Scientist: The surface this minibinder covers combines a helical face, the edge of a beta sheet and an arginine-rich loop. It belongs to a Deinococcus RelE/ParE family toxin from a type II toxin-antitoxin system.

The target is: MPFVLYRRPNARRAAILDDLLAMADTGQQDAVNTAITMLSDLFEHGHRSSYAQKLQGLPIWELKSHARGGAKGSTRIYFYFRRNGDVVIVNAEIKAGNAPSAPLLREAALTALQDGQRS

The starting binder, 71 residues long, is: MSLKELLTEARRELKERFIKFFSKIPSINGKFHVTEEDNFFRFSPRKGNQTPEELLDAVGFDDVDEIEEEE

Colleague: The structures and binding effects here are all computed, and it would take experiments to confirm them. Each trial is compared with the template, the best design so far.

Scientist: What does D38E+V59Q do, in the loop between the binder's strands and in its second helix?

Colleague: Predicted binding is essentially unchanged, so the template stays. Binder E38 keeps the backbone hydrogen bond to target R7 but loses the salt bridge to target R118. Binder Q59 still bonds to target A14 and also reaches target R13. Other salt bridges shift, and the changes may cancel out.

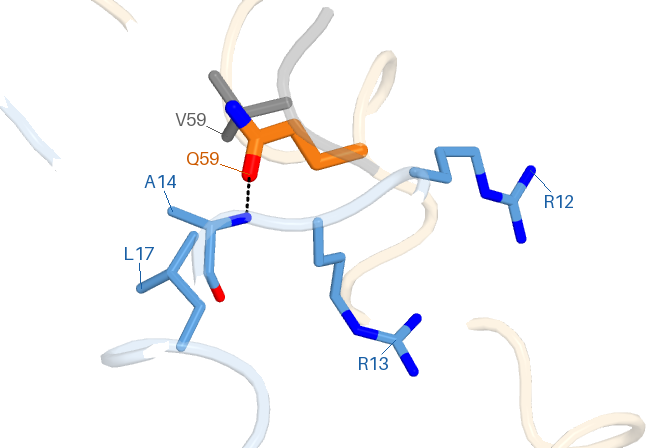
V59Q near target R12, R13, A14 and L17, with the old binder laid onto the new pose, the old side chain gray, the new one orange and target residues blue. In every panel, a dashed line is a polar contact in that particular model; the discussion ignores those that don't recur across predictions.

Scientist: And L7F+F61Y, in the first helix and the loop after the second?

Colleague: The pair is predicted to weaken binding and is dropped. In the template, binder L7 rests against target D25 and binder F61 against target L17. The mutant has no reliable modelled placement, so contacts cannot explain the loss.

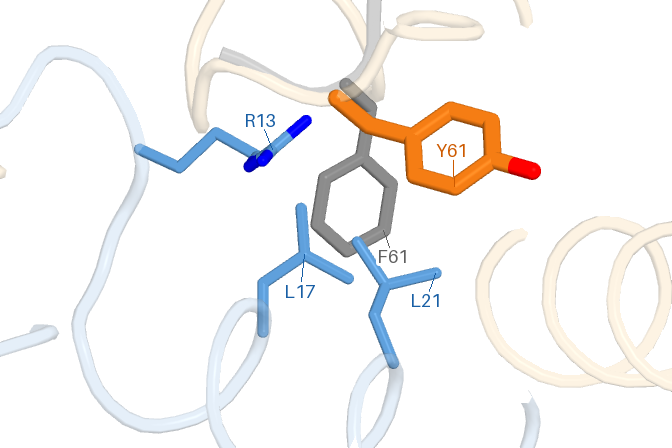
F61Y with target R13, L17 and L21.

Scientist: What about F40G+F43I, both in the second strand?

Colleague: That is a predicted gain and becomes the template. Binder I43 preserves the backbone bond to target F3 and the contacts with target F3 and L5. Binder G40 gives up the ring's broad contact with target V4, Y6, V88, T111 and D115. Isoleucine suits strands, and removing the ring might ease crowding, but the contacts offer no clear explanation.

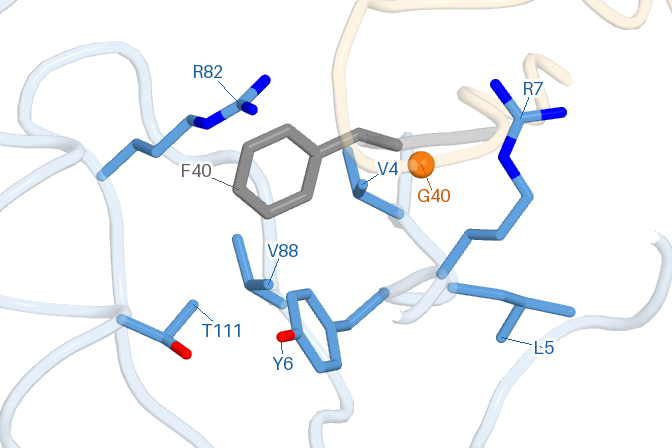
F40G with target V4, Y6, V88 and T111.

Scientist: How does R11T+R17Y+N39W fare, in the first helix and the loop between the strands?

Colleague: The modelled interaction gets much weaker, and the template stands. Binder T11 loses the salt bridge to target D25 and only grazes target L21. Binder Y17 still bonds to target N33, while binder W39 adds contacts around target T111 and D115. The lost salt bridge may matter, or the tryptophan may fit poorly despite touching more surface.

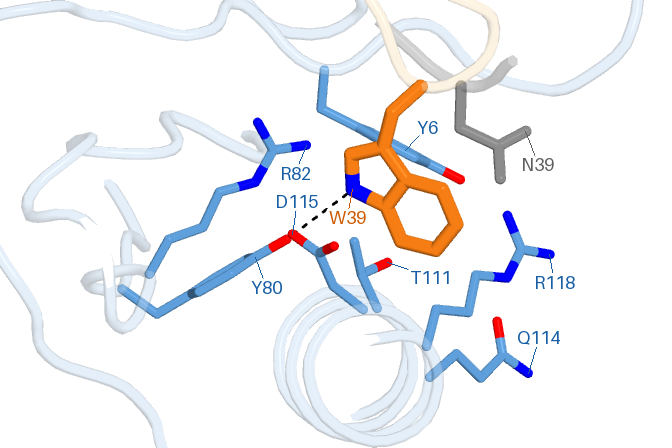
N39W with target Y6, Y80, T111 and D115.

Scientist: What follows from E13V+E37D, in the first helix and first strand?

Colleague: There is no appreciable predicted change, and neither is kept. Binder position 13 only brushes target Q29 either way. Binder D37 retains the salt bridge to target R82 and touches target V4, so the shorter acid seems adequate.

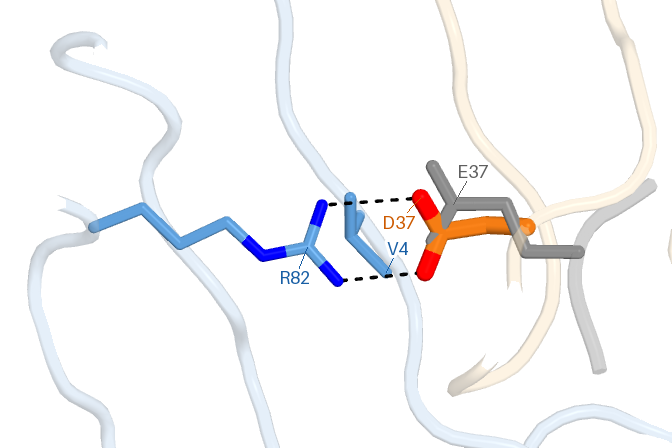
E37D with target V4 and R82.

Scientist: And F18M+N39K+V59D, across both helices and the loop between the strands?

Colleague: It brings a large predicted loss and is discarded. In the template, binder F18 touches target L17 and L20, binder N39 touches target Y6, and binder V59 touches target L5 and L17. The mutant cannot be placed reliably, so I can only suggest that charge beside those leucines is costly.

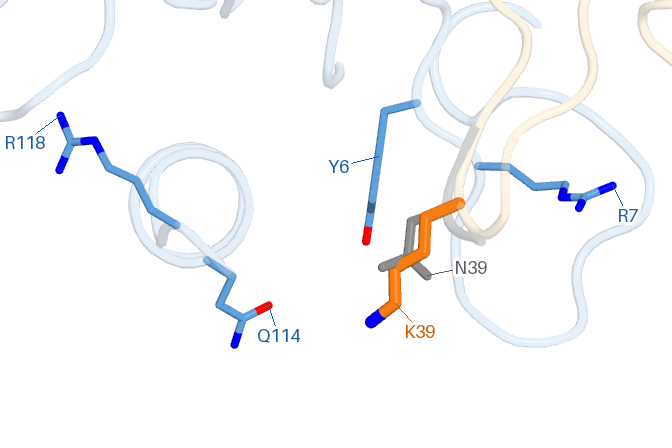
N39K with target Y6, R7, Q114 and R118.

Scientist: What happens with L7K+F41Y+V59A, in the two helices and second strand?

Colleague: Together they are predicted to strengthen binding, and all are carried forward. Binder Y41 keeps its backbone pairing with target L5 and adds hydrogen bonds to target R7 and the backbone of target R12. A ring tipped with a hydroxyl plausibly suits that polar loop, though this trial doesn't isolate it. Binder K7 still touches target D25. Binder A59 keeps its backbone bond to target A14 but leaves target L5 and L17, and binder L56 now meets the latter.

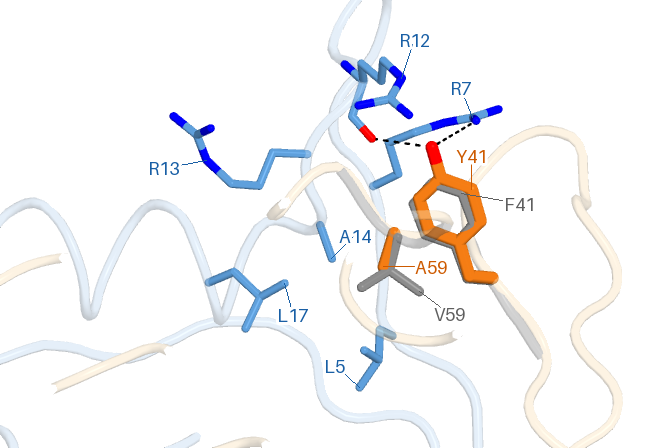
F41Y and V59A with target L5, R7, R12, A14 and L17.

Scientist: How about F21L+I28K+D62E, in the first helix and two loops?

Colleague: The modelled interaction gets stronger, making this the template. Binder L21 covers target L39, S40 and F43, as the phenylalanine does, and adds target I36. Binder position 28 has no lasting contact either way, and binder E62 loses the salt bridge to target R12. Leucine may fit this largely hydrophobic patch better, but the credit belongs to the set.

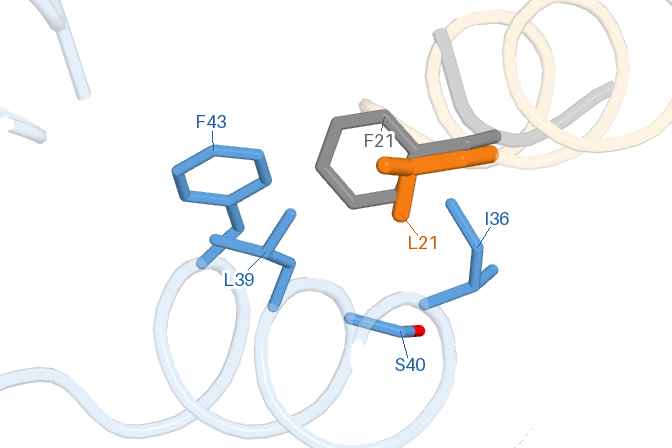
F21L with target I36, L39, S40 and F43.

Scientist: What does R17Q+S27K+N29Y do, in the first helix and the loop after it?

Colleague: It is predicted to impair binding severely and is not kept. Binder Q17 retains the hydrogen bond to target N33 and adds one to target Q29. Neither loop position holds the target before or after, and binder Y41 loses its packing against target R12. These contacts hardly explain so large a loss.

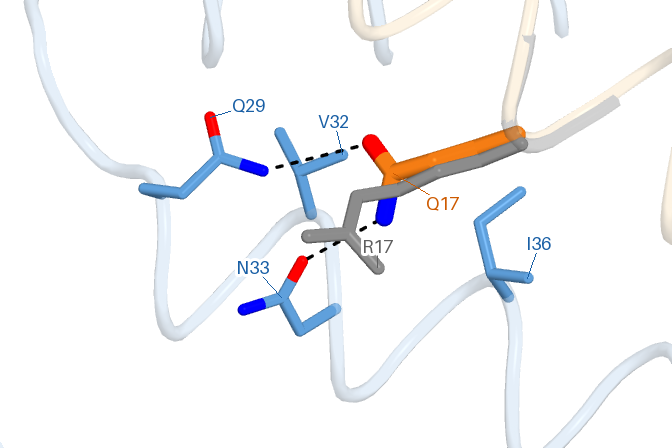
R17Q with target Q29, V32, N33 and I36.

Scientist: And E13K+F32L+F61A, in the first helix and two loops?

Colleague: The predicted loss is large, so the template stays. Binder F61 lies against target L17 and L21, whereas alanine scarcely reaches the former. Binder K13 and L32 make no steady contact, yet binder F22 and I25 both leave target F3. Either lost hydrophobic cover or a shift in the binder's fold could contribute.

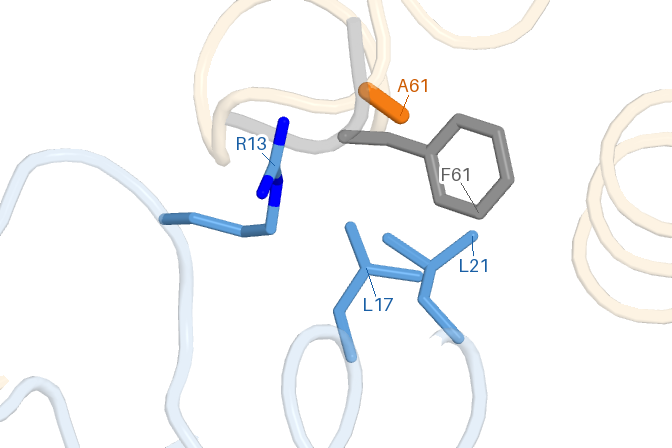
F61A with target R13, L17 and L21.

Scientist: What about F22Y+E36N, in the first helix and first strand?

Colleague: This pair is predicted to weaken binding greatly and is dropped. Binder Y22 moves from target F3 to target F43. Binder N36 replaces a salt bridge to target R7 with a hydrogen bond, and binder Y41 loses its own bond to that arginine. Removing the charge and adding the hydroxyl are both plausible causes.

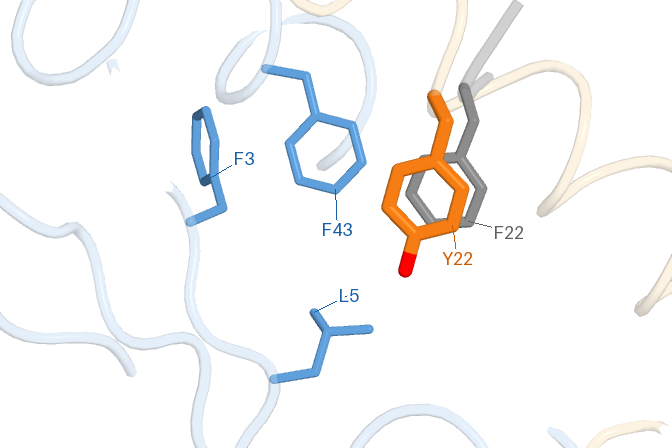
F22Y with target F3, L5 and F43.

Scientist: How does E13K+R17Q+S44E turn out, in the first helix and second strand?

Colleague: The modelled interaction stays about level, and the template is retained. Binder K13 now leans on target Q29, binder Q17 again bonds to target Q29 and N33, and binder E44 loses a faint contact with target P2. Since R17Q is tolerated here, the earlier loss with it more likely involves S27K or N29Y.

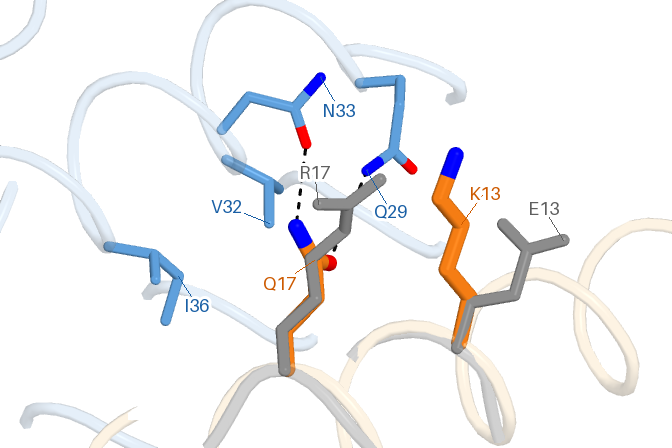
R17Q and E13K with target Q29, V32, N33 and I36.

Scientist: What if the trial is just E13K+F32L?

Colleague: That gives a large predicted loss even without F61A, and it is rejected. Neither new side chain holds the target, but binder F22 and I43 stop resting against target F3. Because E13K is tolerated in the previous trial, F32L is the likelier cause. Binder F32 may support the fold that positions those residues.

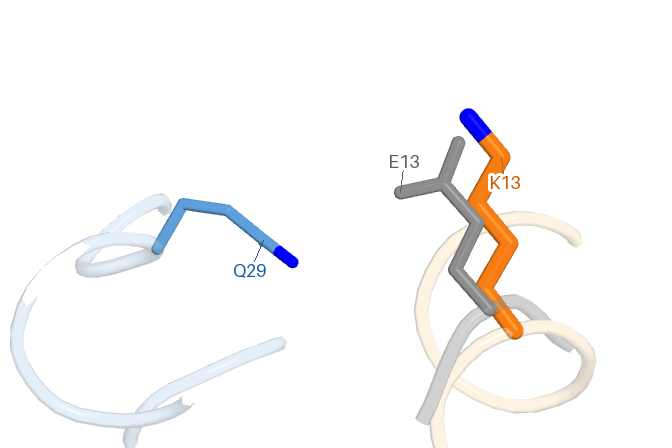
E13K with target Q29.

Scientist: And I43F+D63N, in the second strand and the binder's tail?

Colleague: The modelled interaction gets far weaker, so neither stays. The restored binder F43 makes the same contacts with target F3 and L5 as isoleucine. Binder N63 loses the salt bridge to target R12 and the backbone bond to target R13. That suggests the acid matters beside this basic loop, although the strand mutation may contribute.

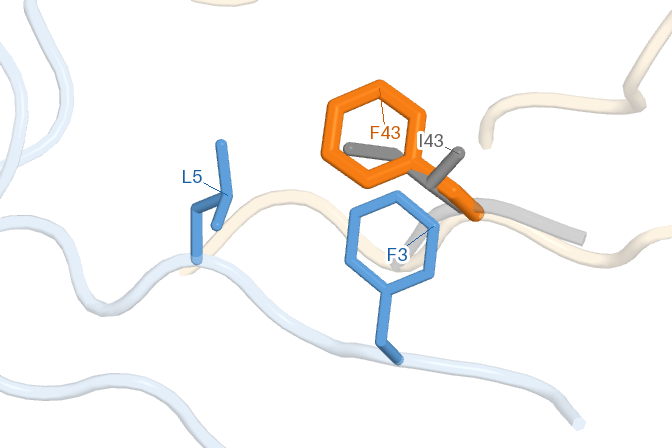
I43F with target F3 and L5.

Scientist: What comes of F18L+V64I, in the first helix and the tail?

Colleague: Predicted binding hardly moves, and the template holds. Binder L18 keeps target I36 but no longer reaches target L17 or L20. Binder I64 gains a contact with target L21 that valine lacks, perhaps compensating.

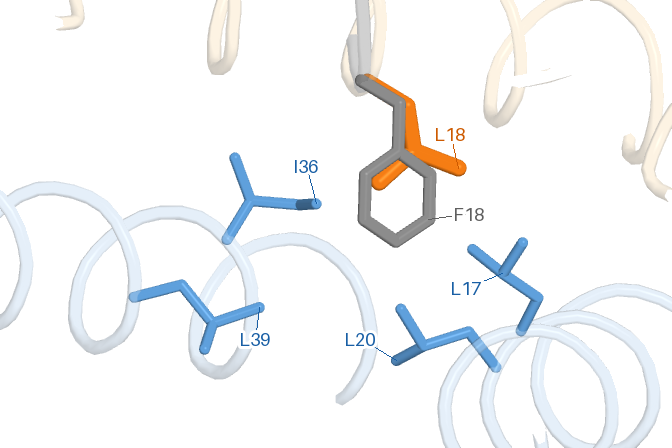
F18L with target L17, L20, I36 and L39.

Scientist: How about L14F+E36V, in the first helix and first strand?

Colleague: They are predicted to impair binding and are left out. Binder F14 adds target L17 and V32 to its contacts, but binder F18 loses target L20 and binder F22 loses target F3, possibly through crowding. Binder V36 cannot form the salt bridge to target R7, and binder Y41 loses its bond there, just as with E36N.

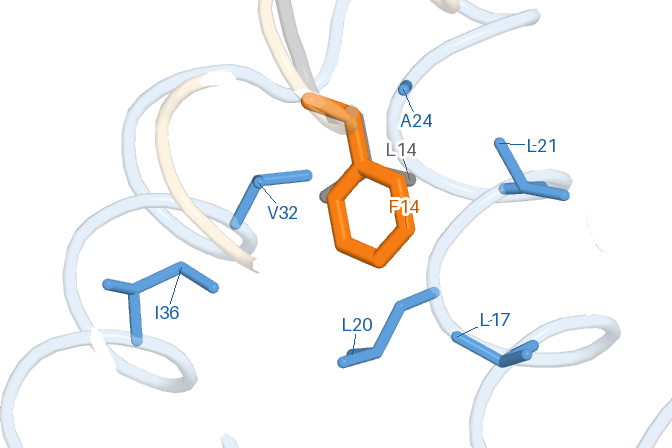
L14F with target L17, L20, L21 and V32.

Scientist: Which design is best overall?

Colleague: The one carrying L7K+F21L+I28K+F40G+F41Y+F43I+V59A+D62E, a large predicted gain over the start, with a confidently modelled interface.

Its sequence is: MSLKELKTEARRELKERFIKLFSKIPSKNGKFHVTEEDNGYRISPRKGNQTPEELLDAAGFEDVDEIEEEE

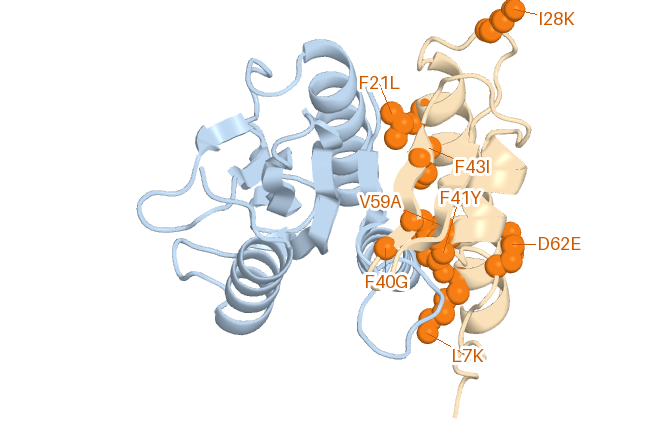
The whole final complex, with the target pale blue, the binder pale orange and side chains that differ from the start as orange spheres.

Scientist: So what does this target want from a binder?

Colleague: The predictions favor hydrophobic cover of its helical face by binder L14, F18, L21, L56 and F61, with binder F22 and I25 against target F3. At the rim, binder R11 pairs with target D25, and binder position 17 offers target N33 a hydrogen bond.

Along the sheet edge, they favor backbone pairing through binder N39, Y41 and I43, with glycine at 40, a hydroxyl-bearing ring at 41 and a branched hydrophobe at 43, though these mutations arrive in groups. Acids at binder positions 36, 37 and 63 meet target R7, R82 and R12 respectively, and a small residue at binder position 59 suffices for the backbone bond to target A14.

They argue against neutralizing binder E36 or D63, or changing binder F32 simply because it lacks a steady target contact. More tentatively, they disfavor shortening binder R11, adding bulk at binder positions 14 or 39, and putting a hydroxyl at 22 or 61 or a charge at 59.